Scientist: How does a binder hold a surface where exposed hydrophobic side chains lie among histidines and charges of both signs? That is the problem at this site on a Toprim domain-containing protein from Sulfoacidibacillus.

The target sequence is: MHSVIIVEGKHDKERLSPLVNAETVILCTYGIPTHDHLMELKTTIGDAQVYIFTDHDRAGRRIRGILNEEFPDAVHLHTKAEYGGVENTPLVYLTHILERYELLAETNERHM

The starting binder, a nanobody, is: QVQLQESGGGLVQAGGSLRLSCAASGTITSSSVMGWYRQAPGKEREFVATILRSGITLYADSVKGRFTISRDNAKNTVYLQMNSLKPEDTAVYYCAVLVVDPDEPDYWGQGTQVTVSS

Folding the sequences together gives this model.
Amino acid sequence: MHSVIIVEGKHDKERLSPLVNAETVILCTYGIPTHDHLMELKTTIGDAQVYIFTDHDRAGRRIRGILNEEFPDAVHLHTKAEYGGVENTPLVYLTHILERYELLAETNERHM
Amino acid sequence: QVQLQESGGGLVQAGGSLRLSCAASGTITSSSVMGWYRQAPGKEREFVATILRSGITLYADSVKGRFTISRDNAKNTVYLQMNSLKPEDTAVYYCAVLVVDPDEPDYWGQGTQVTVSS
């Protein structure tokens, strides 16, 4: 019963890692995935529920399109262009998104 | 479109209290979150507090234990109770609605001045 969030890079993963619950794994594409990397992702993901969370820019949208073809049932999470990518998205915004999709680690109060 | 009206700012002595209010007009969707930010002169705007739809509250470390955020859903209003105020809390306080929709901007109030004198 795993959930997987796919992000672009390690800084995006580092941004999200302290926020997500124990049932959620974060995987990176590290740019536009090659065919071999995409097949490795599919194997690792298996039947997990996929959440695609790439940047709101041209590269991020292209990666999202590729991932959507391979994971057509994926849920799409979005940041805003003004934030400068997932790694720079305000923690309040990330926490709100993760709460909506039941991906947030359990806590009654967070300090930032 | 969302319009935000802050109130409750003012001048207080250190150790005092103030209660800020922010009333939102227009449509606030489940994809939005209201909160408080502040900006002191010469500094960048910083996060203060927010309350999620679930009731989970988030606070900046600098205000923990002193500030309490709450809301009145019937009035689309959030409140910031500020106790044990310090001169470092002097800033313009902004109410904001962060909108999850990537094609819609976040909304900001005009700000209300809080000045804490020693």

Colleague: The structures are models, and computation alone decides whether a substitution strengthens, weakens or maintains binding. Numbering runs sequentially along each chain, without an antibody scheme.

At the start, binder V33, F47, T50, L52, L58, L98 and V100 cover a helical patch formed by target V92, Y93, T95, H96, I97 and E99. On one side, the binder's CDR2 loop pairs its backbone with target R110 and M112. On the other, CDR3 reaches target H78, K80 and Y83. Each step makes a substitution in the parent, the best design so far, and is compared with it.

Scientist: What does S31L do in CDR1?

Colleague: It ranks about level with the parent and is not kept. Serine only grazes target H96 and R100, whereas leucine rests against R100. That added contact brings no evident benefit.

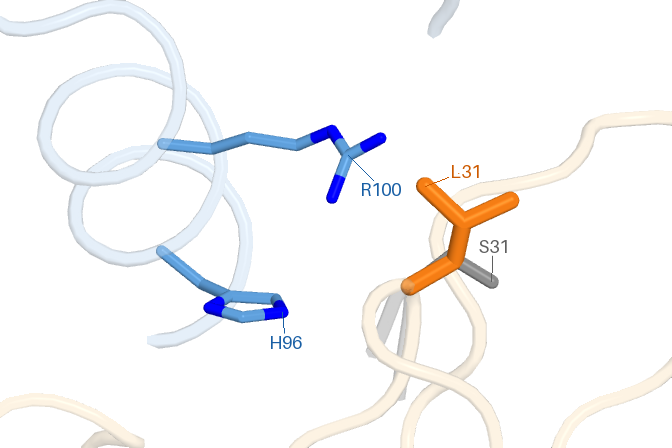
Binder S31L beside target H96 and R100, with the old side chain gray, the new one orange and target residues blue. In every panel, a dashed line is a polar contact in that particular model; only those that persist from model to model count as bonds in the text.

Scientist: And L52F, in CDR2?

Colleague: Predicted affinity decreases, so leucine stays. It lies against target H96 and E99, while the phenylalanine variant cannot be placed reliably. A rigid aromatic ring may be too bulky for that space.

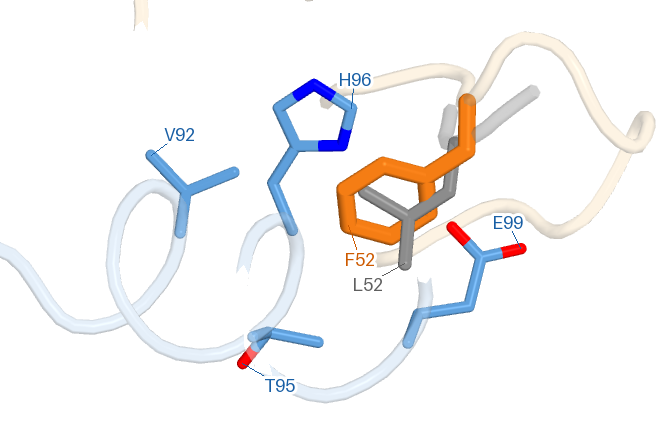
Binder L52F with target V92, T95, H96 and E99.

Scientist: What about L52I?

Colleague: That ranks far worse and is dropped. Leucine's fit against target H96 and E99 gives way to an uncertain binding arrangement. Isoleucine has the same size but branches nearer the backbone, which suggests that shape matters here as well as hydrophobicity.

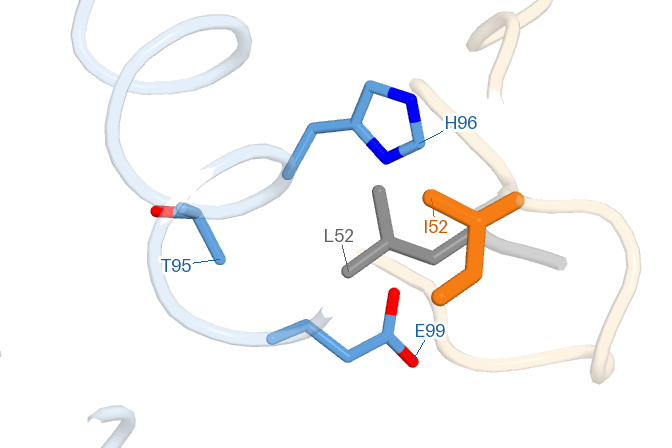
Binder L52I laid onto the parent's pose, with target T95, H96 and E99.

Scientist: Back in CDR1, how does S30N fare?

Colleague: The ranking is essentially unchanged, and the parent stands. Serine brushes target H96 and R100, and asparagine makes no lasting contact. Elsewhere, binder R53 gains a backbone hydrogen bond to target E99, with no net advantage.

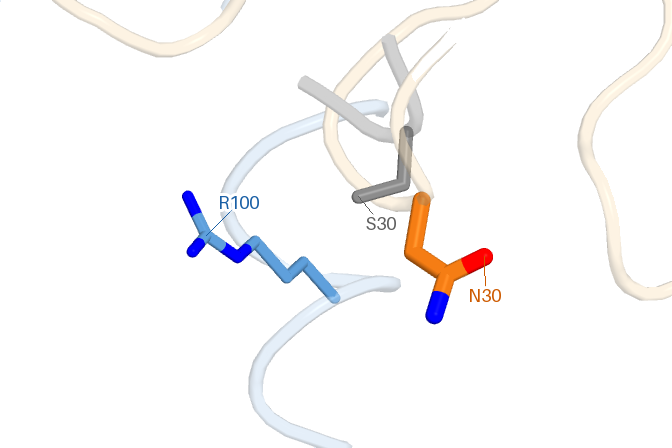
Binder S30N with target R100.

Scientist: What happens with D103T in CDR3?

Colleague: It is far inferior by the score, so aspartate remains. Aspartate hardly meets the target, just skimming H56, yet the threonine variant has no dependable placement. The contacts don't explain this, though aspartate might support the loop's shape.

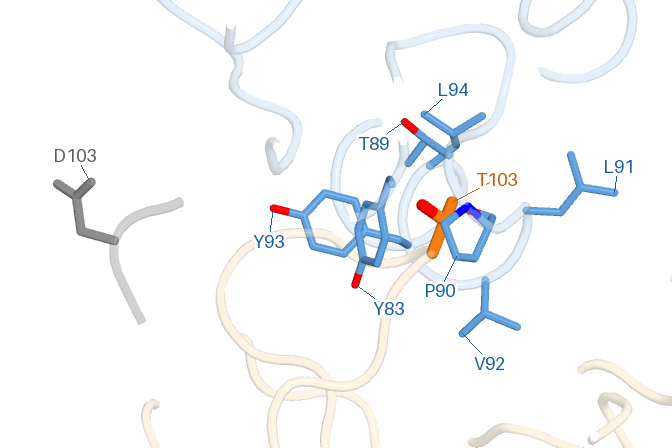
Binder D103T laid onto the parent's pose, with target Y83 and the stretch from T89 to L94.

Scientist: How does L52N compare?

Colleague: It ranks far below the parent and is discarded. Leucine covers part of target H96 and E99, but with asparagine the complex is poorly defined. A polar amide is probably a poor replacement for that hydrocarbon surface.

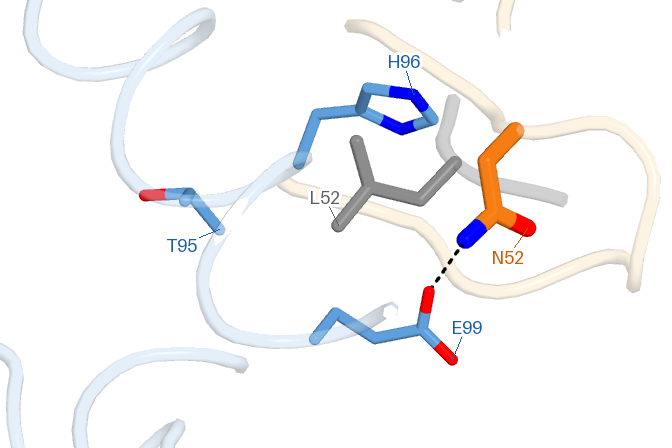
Binder L52N with target T95, H96 and E99.

Scientist: And S54R, further along CDR2?

Colleague: Predicted affinity decreases sharply, and serine is retained. It sits against target E99, hydrogen bonding through both backbone and side chain. Arginine could in principle pair with a glutamate, but this variant finds no reliable orientation. Its long side chain may not fit where a small hydroxyl does.

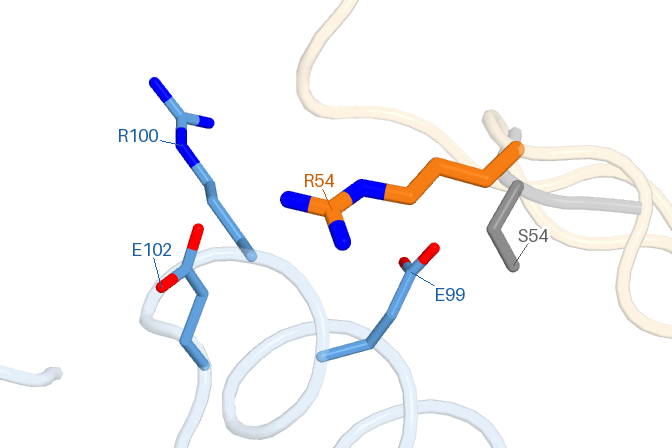
Binder S54R with target E99, R100 and E102.

Scientist: What does D106N do in CDR3?

Colleague: It ranks better and becomes the parent. Aspartate forms a salt bridge with target K80 and a hydrogen bond with Y83, but it also lies near the negative charge of E82. Asparagine keeps the Y83 bond and still contacts K80. Relief from repulsion plausibly outweighs the lost salt bridge. Meanwhile, binder D101 gains a backbone hydrogen bond to target K80, and binder F47 loses contact with target M112.

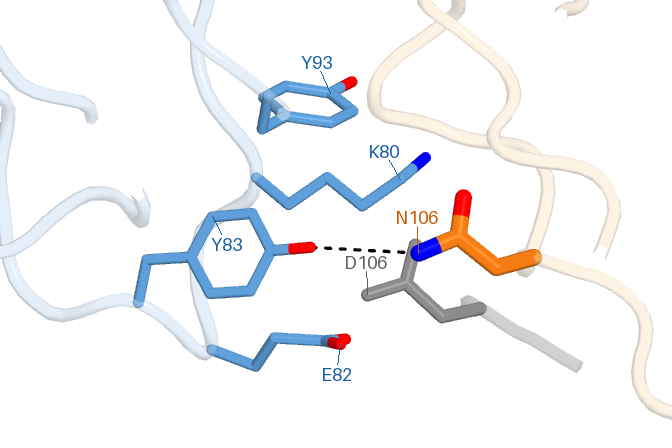
Binder D106N with target K80, E82, Y83 and Y93.

Scientist: With N106 carried forward, what about Y59T in CDR2?

Colleague: The variant is far inferior by the score and is set aside. Tyrosine lies against target E109 and H111 while its backbone pairs with those of R110 and M112. With threonine, the binder's position is uncertain. Backbone bonds need no particular side chain in principle, but a short, branched one may support this segment less well.

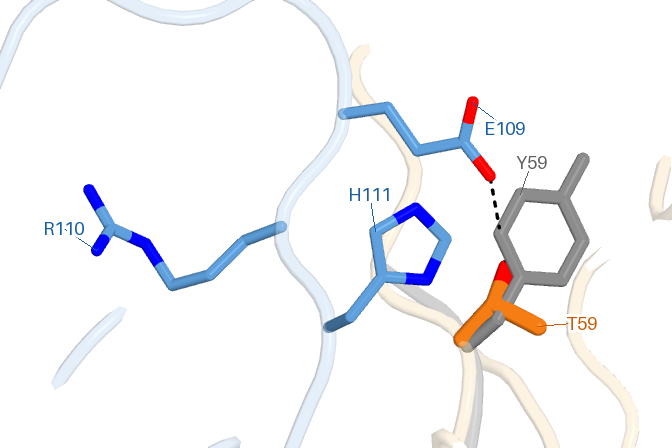
Binder Y59T with target E109, R110 and H111.

Scientist: And next door, L58M?

Colleague: That ranks far worse, so leucine is kept. It nestles among target V92, T95, R110 and M112, bridging the helix and the chain's end. The methionine variant yields no trustworthy arrangement. Although also hydrophobic, methionine is unbranched and more flexible, and may fill the space less snugly.

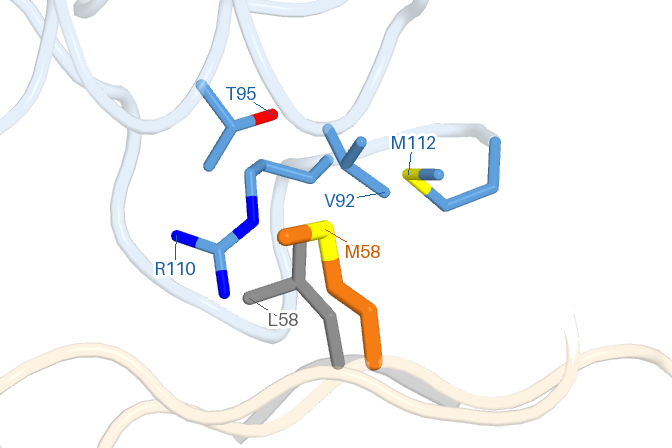
Binder L58M with target V92, T95, R110 and M112.

Scientist: How does L52N behave now that the parent carries N106?

Colleague: Again, predicted affinity decreases steeply, and the parent stays. Leucine's contacts with target H96 and E99 are replaced by an unresolved interface. The substitution in CDR3 evidently does not compensate.

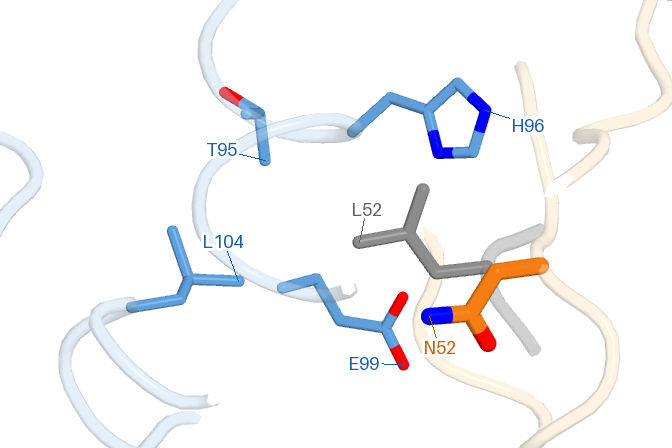
Binder L52N laid onto the parent's pose, with target T95, H96, E99 and L104.

Scientist: What about L52Q?

Colleague: It too ranks far worse and is dropped. Glutamine reaches further than asparagine, but no convincing complex emerges to replace leucine's fit on target H96 and E99. Together with phenylalanine, isoleucine and asparagine, this suggests a need for both leucine's shape and its nonpolar character.

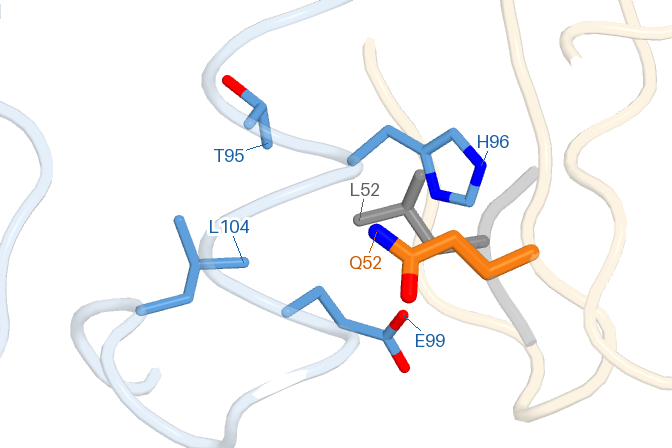
Binder L52Q laid onto the parent's pose, with target T95, H96, E99 and L104.

Scientist: What follows from S54G?

Colleague: Predicted affinity decreases, so serine stays. Glycine preserves the backbone hydrogen bond to target E99 but gives up the side-chain bond and close contact. Nearby, binder T57 loses its backbone pairing with target N108 and R110, and binder L58 loses contact with R110. Given the arginine result, the position seems to favor a small side chain that can also hydrogen bond.

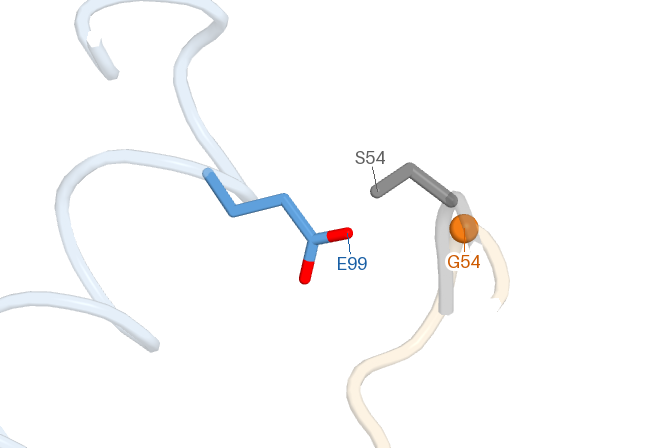
Binder S54G with target E99.

Scientist: How does V33L fare in CDR1?

Colleague: It is superior by the score and is carried forward. Both side chains rest against target H96, and leucine's longer reach may cover the ring better. Binder F47 also regains target M112, while binder Y59 loses target H111 and binder V100 loses target I97. With such mixed shifts, the contacts do not settle the cause.

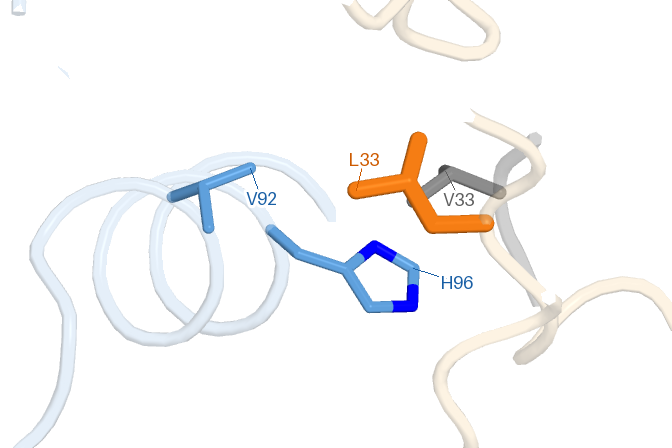
Binder V33L with target V92 and H96.

Scientist: And P102H in CDR3?

Colleague: This step ranks worse, and proline remains. Either residue lies against target H56 and H78, so the contacts don't account for the difference. Proline restricts the backbone and may help hold the loop in a suitable shape.

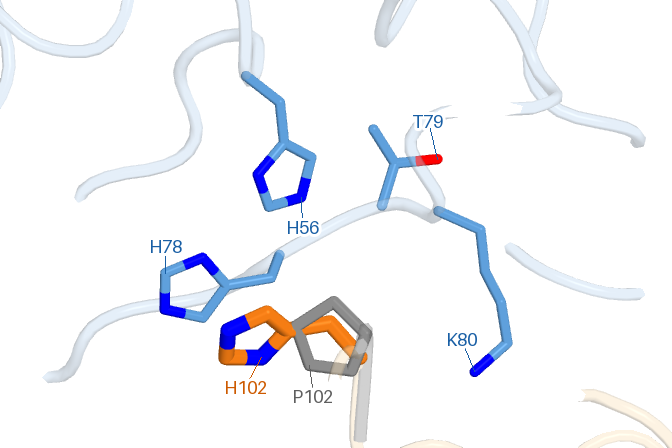
Binder P102H with target H56, H78, T79 and K80.

Scientist: What does Y59R do?

Colleague: Predicted affinity holds about steady, and the parent keeps tyrosine. In this parent, tyrosine only skims target R110 and M112, while arginine forms a salt bridge with target E109. The cost of shedding water may offset that attraction. Since threonine fares so much worse, side-chain length may matter more than aromaticity, although those steps have different parents.

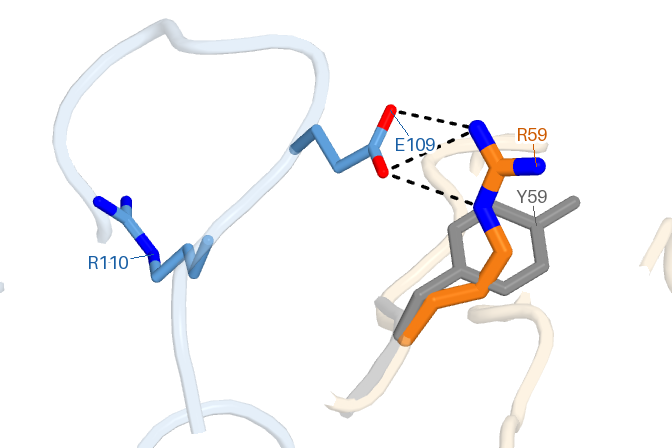
Binder Y59R with target E109 and R110.

Scientist: How about V100I in CDR3?

Colleague: Predicted affinity increases, making this the new parent. Like valine, isoleucine makes a backbone hydrogen bond to target Y93 and contacts H96, but it also reaches target I97 and R100. The extra carbon probably fills spare room along the helix without disturbing the backbone.

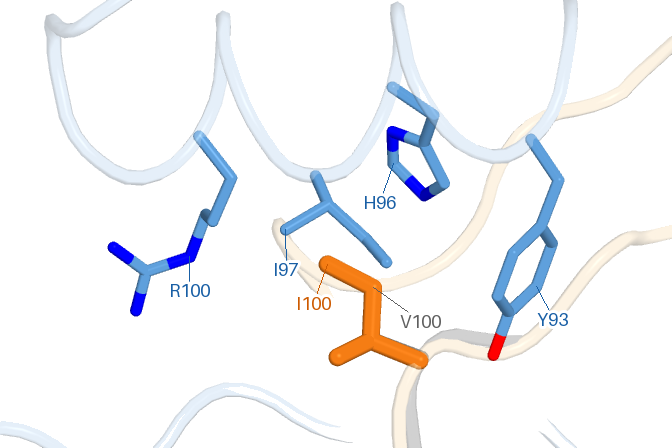
Binder V100I with target Y93, H96, I97 and R100.

Scientist: And R53H in CDR2?

Colleague: It ranks better and is kept. Arginine has only a glancing contact with target E99, whereas histidine makes a backbone hydrogen bond to it. Binder L33 and L98 also gain backbone hydrogen bonds to target H96. The smaller residue may let the loops settle closer. The E99 bond alone is a doubtful explanation, since it also appears with S30N without improving the ranking.

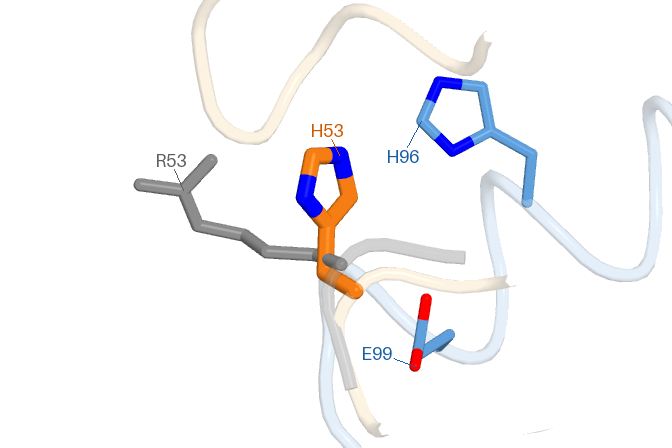
Binder R53H with target H96 and E99.

Scientist: What happens with L98G in CDR3?

Colleague: By the score it is far inferior, so leucine stays. Leucine covers target V92 and Y93 and makes a backbone hydrogen bond to H96. The glycine variant cannot be positioned with any certainty. Removing the side chain probably both empties a hydrophobic contact and loosens the loop.

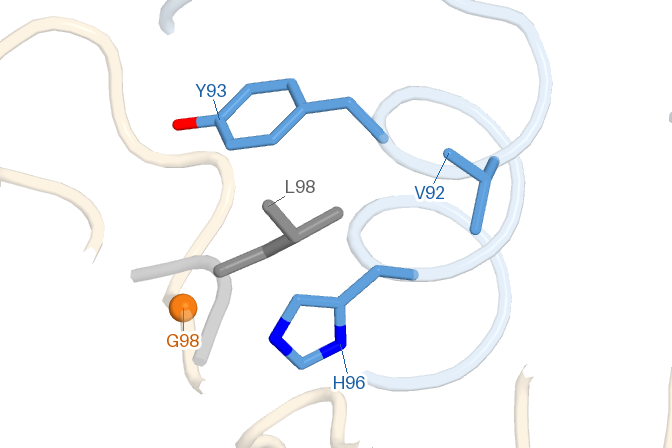
Binder L98G laid onto the parent's pose, with target V92, Y93 and H96.

Scientist: Which design is best overall?

Colleague: The one carrying V33L, R53H, V100I and D106N. It ranks far better than the start, and its interface is predicted with confidence.

Its sequence is: QVQLQESGGGLVQAGGSLRLSCAASGTITSSSLMGWYRQAPGKEREFVATILHSGITLYADSVKGRFTISRDNAKNTVYLQMNSLKPEDTAVYYCAVLVIDPDEPNYWGQGTQVTVSS

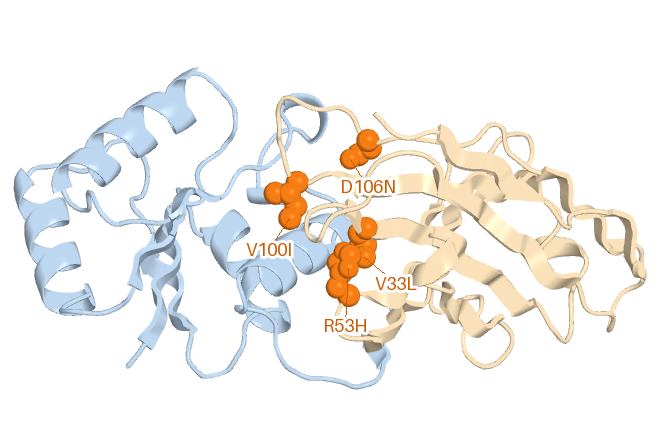
The whole final complex, with the target pale blue, the binder pale orange and side chains that differ from the start as orange spheres.

Scientist: So what does this target want from a binder?

Colleague: The predictions favor closely fitted aliphatic side chains over the target helix from V92 to R100: leucine at binder positions 33, 52, 58 and 98, and isoleucine at 100. Around target E99, they favor the small hydroxyl of binder S54, with histidine at 53. Near target K80, E82 and Y83, they favor neutral asparagine at binder 106, which hydrogen bonds without placing one acid beside another. Backbone bonds from CDR2 to the target's tail, and from CDR3 to target K80 and Y93, complete the modelled interface.

In the binder, they argue against reshaping L52 or L58, making position 52 polar, stripping L98 to glycine, replacing S54 with a bulky side chain or none, and shortening Y59 to threonine. They also favor keeping P102 and D103, possibly for loop shape. An added contact at binder 31 or a salt bridge at 59 leaves predicted affinity about the same, so fit appears to matter more here than simply adding interactions.